Student: The target is an NTP pyrophosphohydrolase MazG-like domain-containing protein, and its site is a helix with a loop at either end. The binder is a 76-residue minibinder.

The target sequence is: MDDTRGTTRNSPQKSAWNSSGDSPWPTVAALHAWLTEESPVPPEQQTLLRMLKLSEEVGEVAQAVIGATGQNPRKGVSHSWQDVQSELCDVIVTAMVALTALTADAGDVFDTHLAKVAERSLGPGRRRPSEA

The starting binder is: SGKEEEKEIEEERKRAFRKLRDKVTEYLDEGKLNSSEDLQQVMEIAQKINFQTLRKLLYDEDDVSLEDLVDELKFV

Predicted structure:
Amino acid sequence: MDDTRGTTRNSPQKSAWNSSGDSPWPTVAALHAWLTEESPVPPEQQTLLRMLKLSEEVGEVAQAVIGATGQNPRKGVSHSWQDVQSELCDVIVTAMVALTALTADAGDVFDTHLAKVAERSLGPGRRRPSEA
Amino acid sequence: SGKEEEKEIEEERKRAFRKLRDKVTEYLDEGKLNSSEDLQQVMEIAQKINFQTLRKLLYDEDDVSLEDLVDELKFV
Repeated sequence: MDDTRGTTRNSPQKSAWNSSGDSPWPTVAALHAWLTEESPVPPEQQTLLRMLKLSEEVGEVAQAVIGATGQNPRKGVSHSWQDVQSELCDVIVTAMVALTALTADAGDVFDTHLAKVAERSLGPGRRRPSEA
Repeated sequence: SGKEEEKEIEEERKRAFRKLRDKVTEYLDEGKLNSSEDLQQVMEIAQKINFQTLRKLLYDEDDVSLEDLVDELKFV
């Protein structure tokens, strides 16, 4: 359904990811533009506020995990694992908004970085051949 | 009651972050330049709020006001 927190946008898209038709980055850019217009702070000075928001969202993930696991028996189970998923999505969206504030090429920056991480962790140079 | 306590902690945390955001917004609106010390202070307060929230949730620590942590912020 609609993932935006603001008023609705037409998101005609489906969830199937591909290189351009289903990219999340245009929606994230629209969210960034809307948030920038709603802030009394000039756009160039909003980076600190975006860092604060990211820090806040990470803390909400931790709270949801504690609630879902019932880690404090006196407080019990207060969250579902769906709540944890939602908080993780908020972290992801918040970080994506912050990246679009830094560069018009956020999608390319992210994809390039993900490829580097994948090569470092999943590439053949890190795997041990079977010593069978 | 444990569930109500967790909701109160969550609301306290939201108020603390709102207070922090409002103070930072006021600083920026006054036209002051950001320094690395200012950025550090703001981010340290944010982390203290998160850390003390976890202590309230995990260990039932309730003698720390999350909103009062924001008052430690001093702009240079």

How do they fit together?

Tutor: Two binder helices lie along the target helix, which runs from hydrophobic Leu48, Leu49 and Leu52 through polar Ser55, Glu56, Glu60 and Gln63. The target loop beyond carries Asn72, Arg74 and Lys75. All the structures and binding outcomes here are computed estimates, not measurements. Each design is made from the best so far, the incumbent, and compared with it.

Student: What does K3R/L20E do in the binder's first helix?

Tutor: Predicted affinity decreases sharply. Binder Lys3 only grazes target Lys75 and Ser78, while binder Leu20 rests against target Leu52. The variant has no reliable pose. A charge beside that leucine is a plausible cost, but the two mutations are not separated.

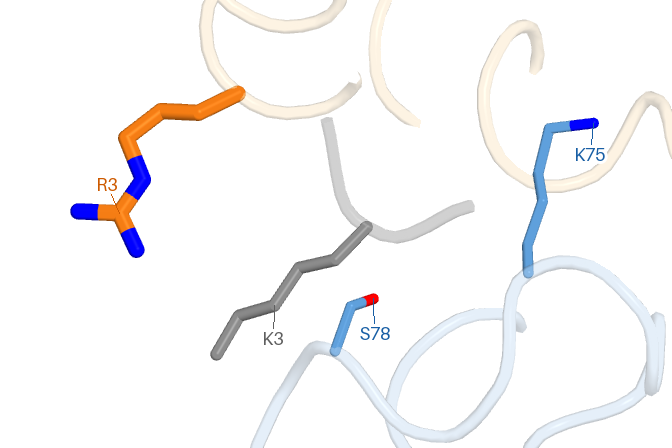
K3R near target Lys75 and Ser78, with the variant laid onto the earlier pose, the old side chain gray, the new one orange and target residues blue. Each close-up shows one of several predicted models, with close polar atoms joined by dashes; the text counts only contacts that most of the models share.

Student: And D60G, in the loop after the second helix?

Tutor: It scores below the incumbent. Binder Asp60 hydrogen-bonds to target Asn72 and forms salt bridges with Arg74 and Lys75. The new arrangement is uncertain, but glycine has no side chain to offer these partners, which probably explains the loss.

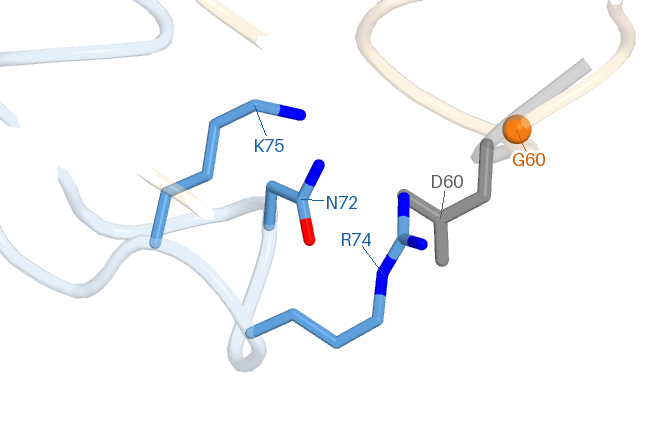
D60G beside target Asn72, Arg74 and Lys75.

Student: What about F17M, in the first helix?

Tutor: Predicted affinity is lower. Binder Phe17 lies against target Glu56. Flexible methionine may be a poor substitute for a flat ring, although its contacts cannot be assigned with confidence.

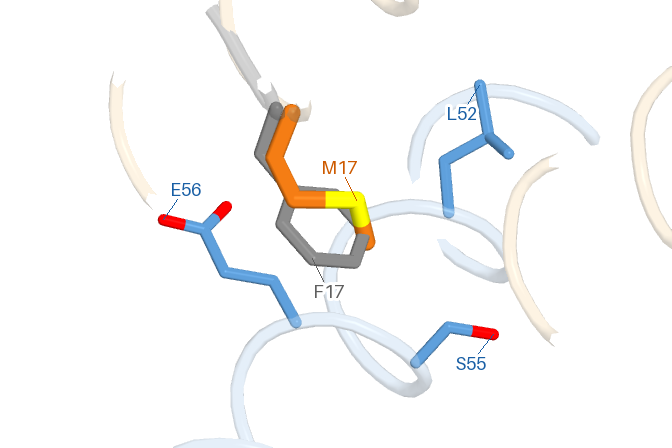
F17M with target Leu52, Ser55 and Glu56.

Student: How does E5Y fare, near the start of that helix?

Tutor: It is a predicted loss. Binder Glu5 pairs with the positive charges of target Arg74 and Lys75. No dependable pose emerges for the tyrosine design, but giving up an acid near this basic loop is a likely cost.

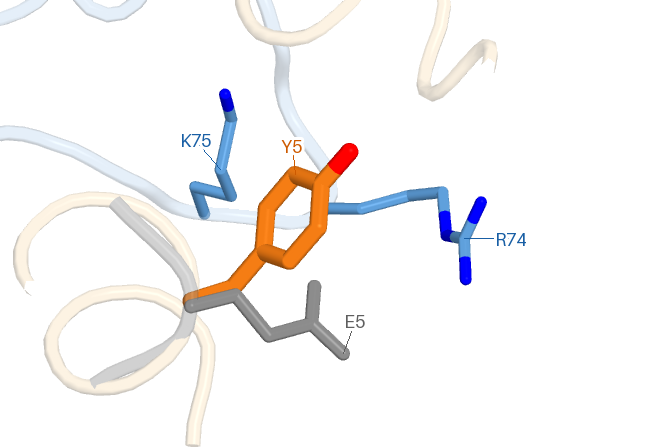
E5Y beside target Arg74 and Lys75.

Student: What happens with I9K/R13N, also in the first helix?

Tutor: The design scores far below the incumbent. Binder Ile9 brushes target Lys75. Binder Arg13 lies against target Glu56 and Gly59, hydrogen-bonds to the Glu56 backbone and forms a salt bridge with Glu60. The new lysine might repel Lys75, and asparagine may be too short, but with no trustworthy pose and two mutations, the cause stays open.

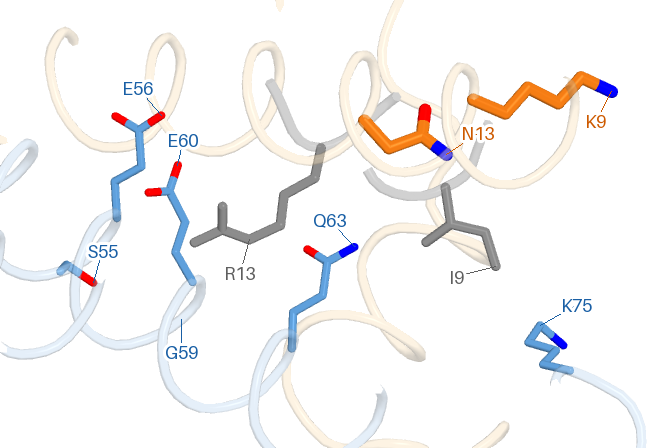
I9K/R13N laid onto the earlier pose, with target Glu56, Gly59, Glu60 and Lys75.

Student: And R13H alone?

Tutor: Predicted affinity increases greatly, and this becomes the incumbent. Binder His13 still touches target Glu56, but trades arginine's backbone hydrogen bond and salt bridge for a hydrogen bond to Gln63. Binder Phe17 gains contact with target Ser55, and binder Thr53 with target Gln63, while binder Glu10 loses its packing against Gln63 and binder Gln47 its bond to Ser55. The compact ring may let the helices settle together better, outweighing the lost charge pair.

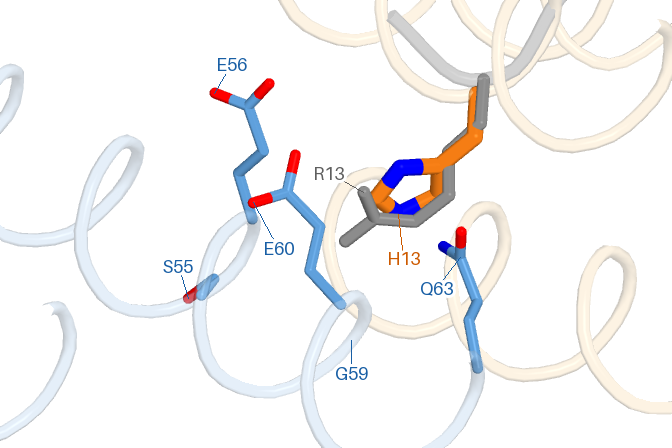
R13H among target Ser55, Glu56, Gly59, Glu60 and Gln63.

Student: With His13 in place, what does K14Y do next door?

Tutor: It is predicted to destabilize the complex. Binder Lys14 sits at the fringe of target Glu56 and Glu60, and tyrosine only skims Glu56. Losing a positive charge near these acids probably costs more than the ring returns.

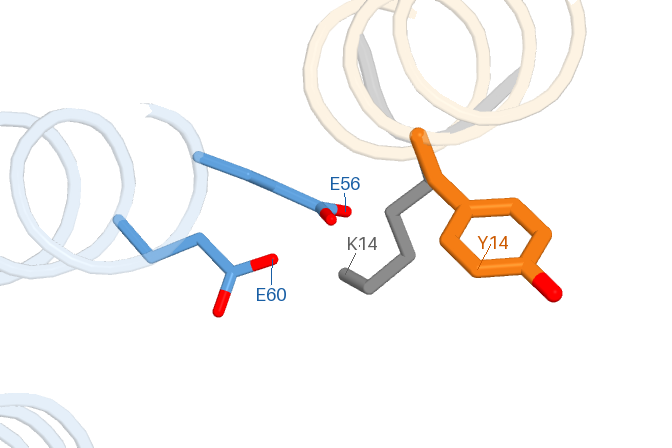
K14Y near target Glu56 and Glu60.

Student: What about E10Y, a turn earlier?

Tutor: Predicted affinity decreases. Binder Glu10 has only marginal contact with target Gln63 and His79, whereas tyrosine presses against both and hydrogen-bonds to His79. These added contacts do not explain the loss.

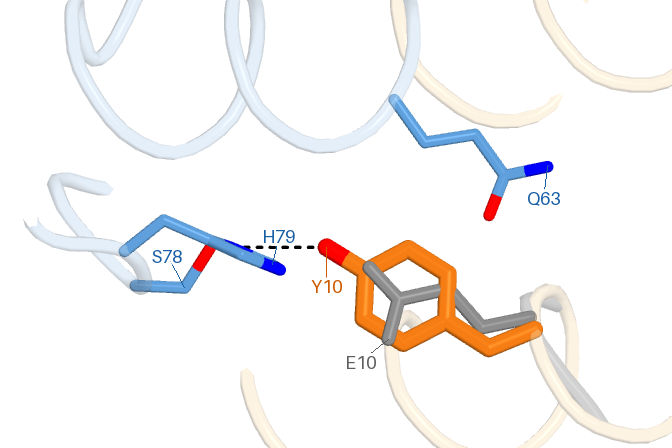
E10Y with target Gln63, Ser78 and His79.

Student: And K14Y/L39I, with one mutation in each helix?

Tutor: That is a large predicted loss. In the incumbent, binder Lys14 lightly touches target Glu56 and Glu60, and binder Leu39 grazes target Leu48. The variant cannot be placed reliably. Since K14Y alone costs less, isoleucine seems to add to the damage, perhaps because branching near the backbone disturbs the helix's packing.

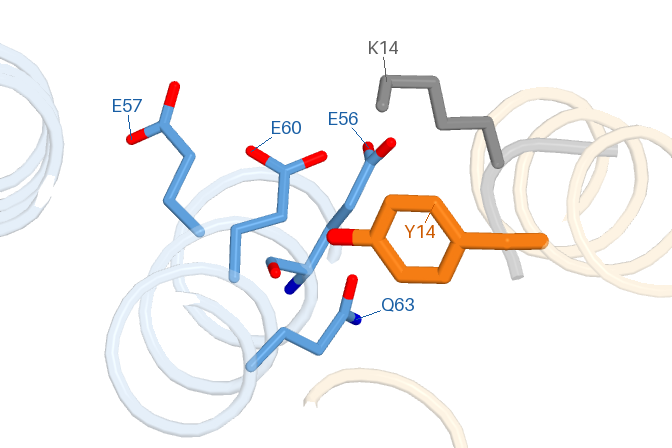
K14Y laid onto the earlier pose, with target Glu56, Glu57, Glu60 and Gln63.

Student: How does E10M/H13N compare?

Tutor: Predicted affinity is much lower. Binder Met10 leans on target His79, which glutamate hardly reaches. Binder Asn13 keeps only faint contact with target Glu56 and Gln63, losing histidine's packing and hydrogen bond, and binder Phe17 slips off target Ser55. Both Asn13 designs fare badly, suggesting it is too small, though neither isolates it.

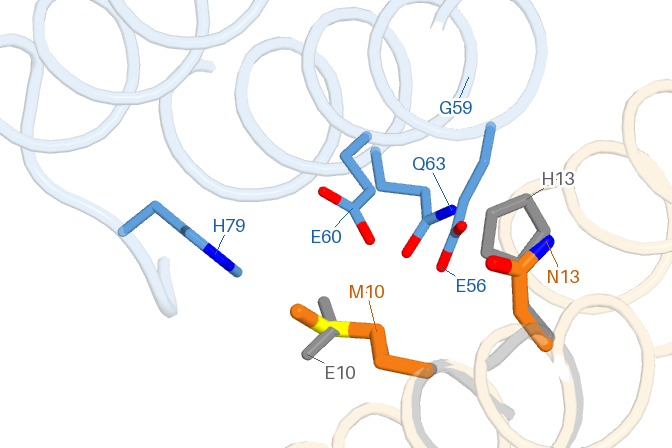
E10M/H13N with target Glu56, Gln63 and His79.

Student: What does F17Y do?

Tutor: Predicted affinity is essentially unchanged. Binder Tyr17 keeps phenylalanine's packing against target Ser55 and Glu56 and adds a hydrogen bond to Ser55. Taken with the methionine result, this suggests that the aromatic ring is what matters. Phe17 stays.

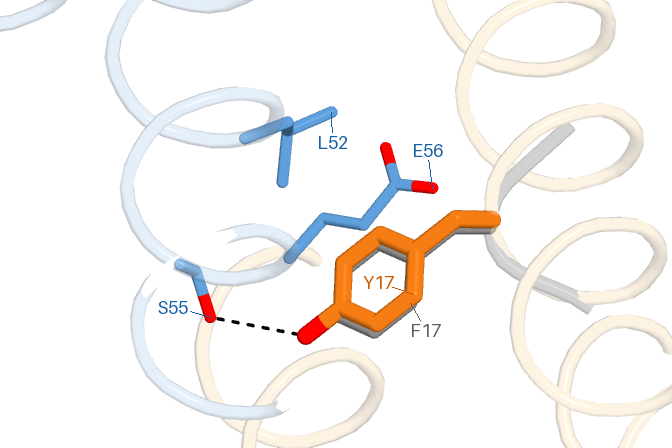
F17Y beside target Leu52, Ser55 and Glu56.

Student: And D29L, toward the end of the first helix?

Tutor: It is predicted to stabilize the complex and joins R13H in the incumbent. Binder Asp29 scarcely meets target Pro40 and Val41, in the loop before the target helix, while leucine nestles against both. A nonpolar side chain presumably suits this patch because it can be buried without stripping water from a charge.

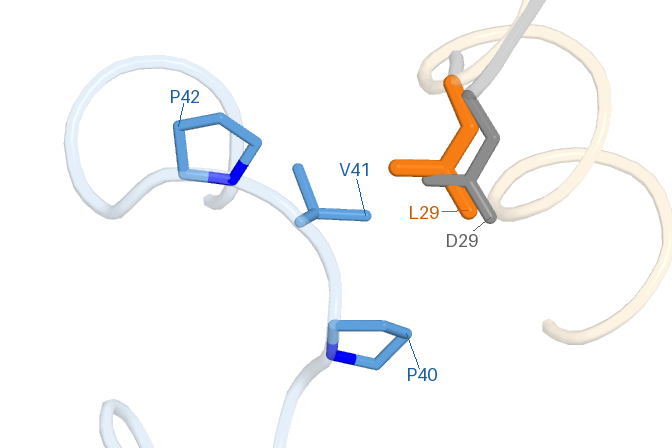
D29L with target Pro40, Val41 and Pro42.

Student: What about K3A/E6V, at the other end of that helix?

Tutor: It scores about level with the incumbent and is not kept. Binder position 3 remains peripheral. Binder Val6 replaces glutamate's hydrogen bonds to target Ser78 and His79 with packing against Lys75 and Ser78. Binder Asn50 gains a hydrogen bond to target Ser55, while binder Leu28 loses contact with target Leu49. These exchanges may cancel out.

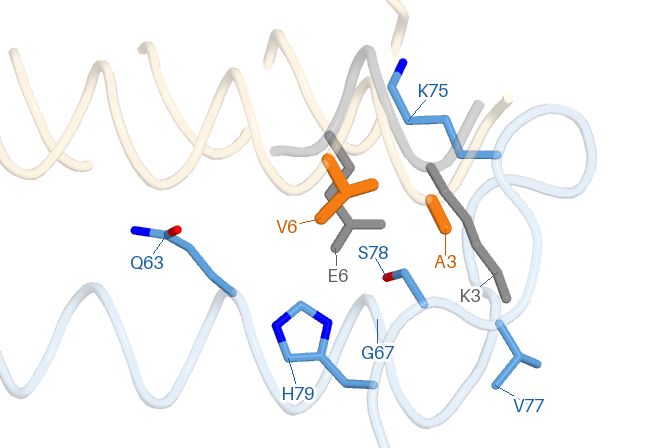
K3A/E6V with target Lys75, Val77, Ser78 and His79.

Student: How does M43F fare in the second helix?

Tutor: There is no clear predicted gain or loss, so Met43 stays. That methionine lightly touches target Leu48, Leu52 and Ser55, whereas phenylalanine sits against target Leu48 and Met51. The closer packing brings no evident benefit.

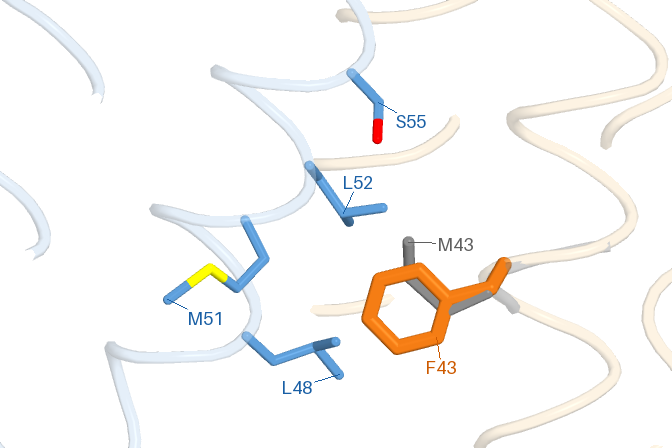
M43F among target Leu48, Met51, Leu52 and Ser55.

Student: And T25Y, in the first helix?

Tutor: Predicted affinity decreases steeply. Binder Thr25 rests on target Val41, and tyrosine reaches both Val41 and Leu49. However, binder Leu28 and Leu29 lose their packing against Val41, and binder Val42 comes away from target Leu48. The bulky ring seems to wedge its neighbors off the target.

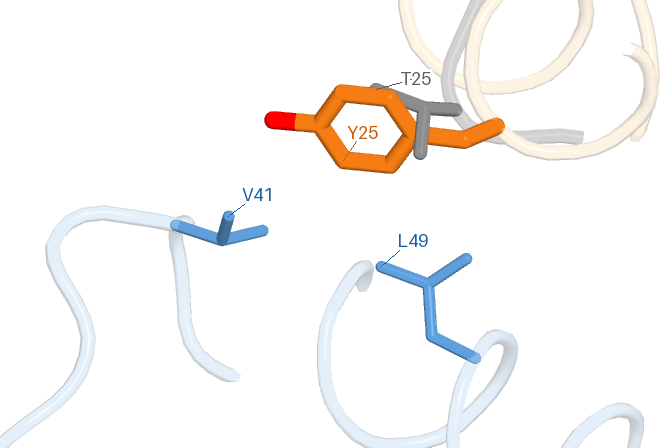
T25Y with target Val41 and Leu49, the old binder laid onto the new pose.

Student: What happens with E6V/F51E, spanning both helices?

Tutor: It scores above the incumbent, and both mutations carry forward. Binder Val6 again swaps hydrogen bonds to target Ser78 and His79 for packing against Lys75 and Ser78, with the same gain at binder Asn50 and loss at Leu28. Binder position 51, in the second helix, has no persistent target contact as either residue. Because K3A/E6V is neutral, F51E may help indirectly, but neither mutation appears alone, and the contacts do not explain the difference.

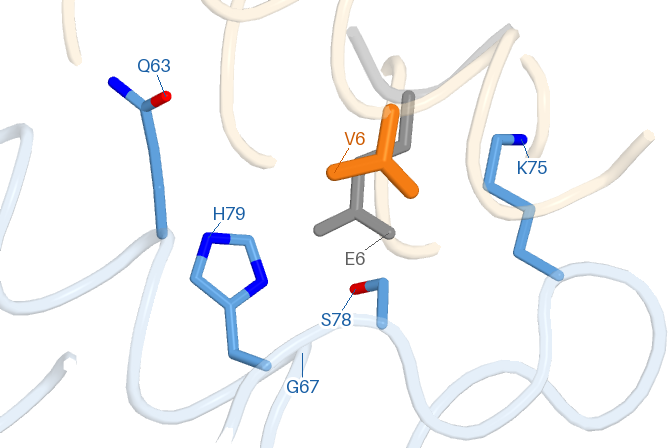
E6V with target Gln63, Lys75, Ser78 and His79.

Student: What does D60G do in this incumbent?

Tutor: Predicted affinity is lower here too. Binder Gly60 only brushes target Asn72, giving up aspartate's hydrogen bond there and its salt bridges to Arg74 and Lys75. Binder Lys56 also loses a backbone hydrogen bond to Lys75. Binder Leu57 gains packing against target Ile66, and binder Leu58 a backbone hydrogen bond to Asn72, but these apparently cannot replace the acid.

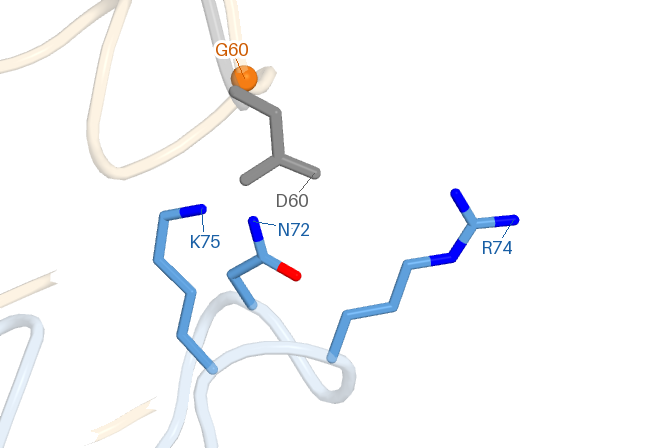
D60G near target Asn72, Arg74 and Lys75.

Student: And E5D/L58S, in the first and second helices?

Tutor: Predicted affinity holds about steady, so the incumbent remains. Binder Asp5 loses glutamate's salt bridges to target Arg74 and Lys75 and just reaches Lys75. Binder Ser58 exchanges leucine's packing against target Ile66 and Gln71 for a hydrogen bond to Gln71. Elsewhere, binder Leu33 meets target Leu48, while binder Lys14 and Lys56 lose their links to target Glu60 and Lys75, respectively. Given the E5Y result, a nearby negative charge may be enough at position 5, or the two mutations may offset each other.

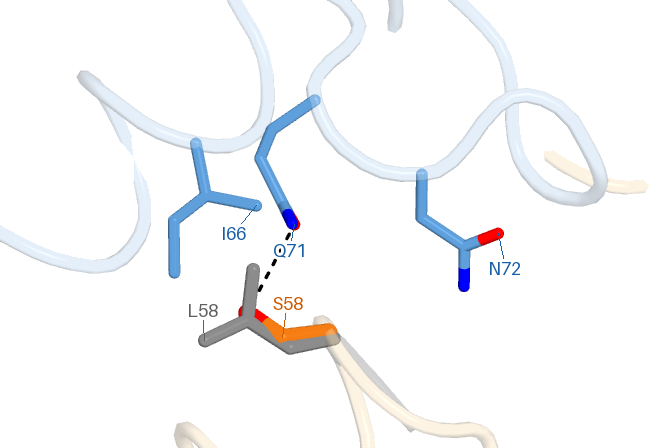
L58S beside target Ile66, Gln71 and Asn72.

Student: What about K14R, in the first helix?

Tutor: It scores roughly even with the incumbent and is not adopted. In this incumbent, binder Lys14 forms a salt bridge with target Glu60. Arginine only skims Glu56 and Glu60, while binder Leu33 gains contact with target Leu48. Since arginine is tolerated and tyrosine is not, positive charge may matter more than one particular bridge.

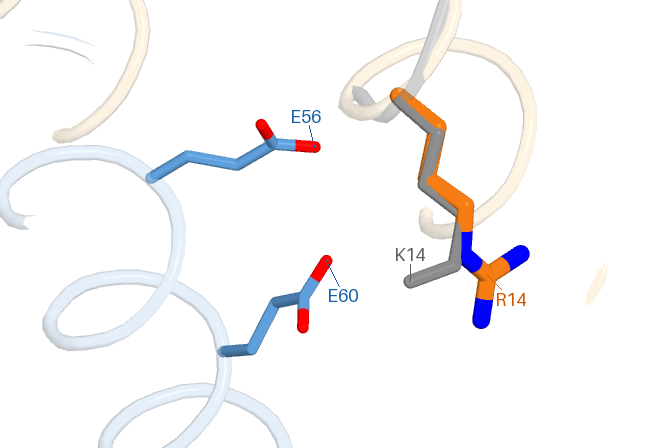
K14R near target Glu56 and Glu60.

Student: Which design ranks highest overall?

Tutor: The one carrying E6V/R13H/D29L/F51E, whose predicted affinity is far higher than the starting binder's and whose interface is modelled with confidence.

Its sequence is: SGKEEVKEIEEEHKRAFRKLRDKVTEYLLEGKLNSSEDLQQVMEIAQKINEQTLRKLLYDEDDVSLEDLVDELKFV

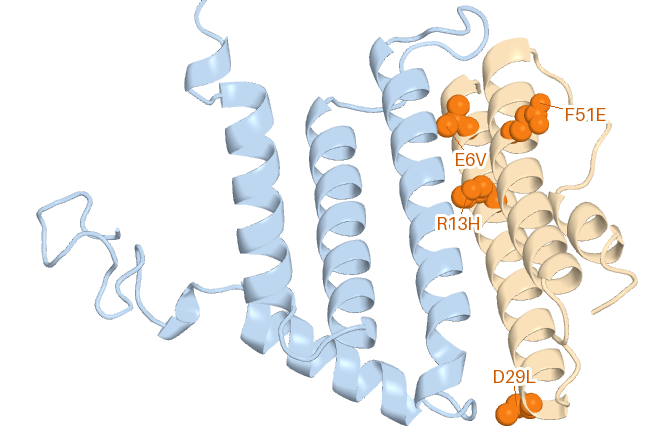
The whole final complex, with the target pale blue, the binder pale orange and side chains that differ from the start as orange spheres.

Student: So what does this target want from a binder?

Tutor: Along the polar middle of the target helix, the predictions favor histidine at binder position 13, reaching target Glu56 and Gln63, an aromatic ring at 17 over Ser55 and Glu56, and a positive charge at 14 near Glu60. At the hydrophobic end, they favor leucine at binder position 29 against target Pro40 and Val41, with a small residue such as threonine at 25. Binder Leu20, Val24 and Val42 cover the target's leucines in the model.

At the basic loop, the predictions favor acids at binder positions 60 and 5, facing target Arg74 and Lys75. Binder Val6 and Glu51 are supported only as a pair. Binder Asn50, Thr53, Leu54 and Leu57 also line the interface, though no mutation probes them.

The predictions argue against removing those acids, replacing the ring at 17 with methionine, or putting tyrosine at 10, 14 or 25. Less certainly, because they come in double mutants, they disfavor a charge at 20, asparagine at 13 and isoleucine at 39. Overall, they favor side chains that match the local charge and fit the available space over those that simply add contacts.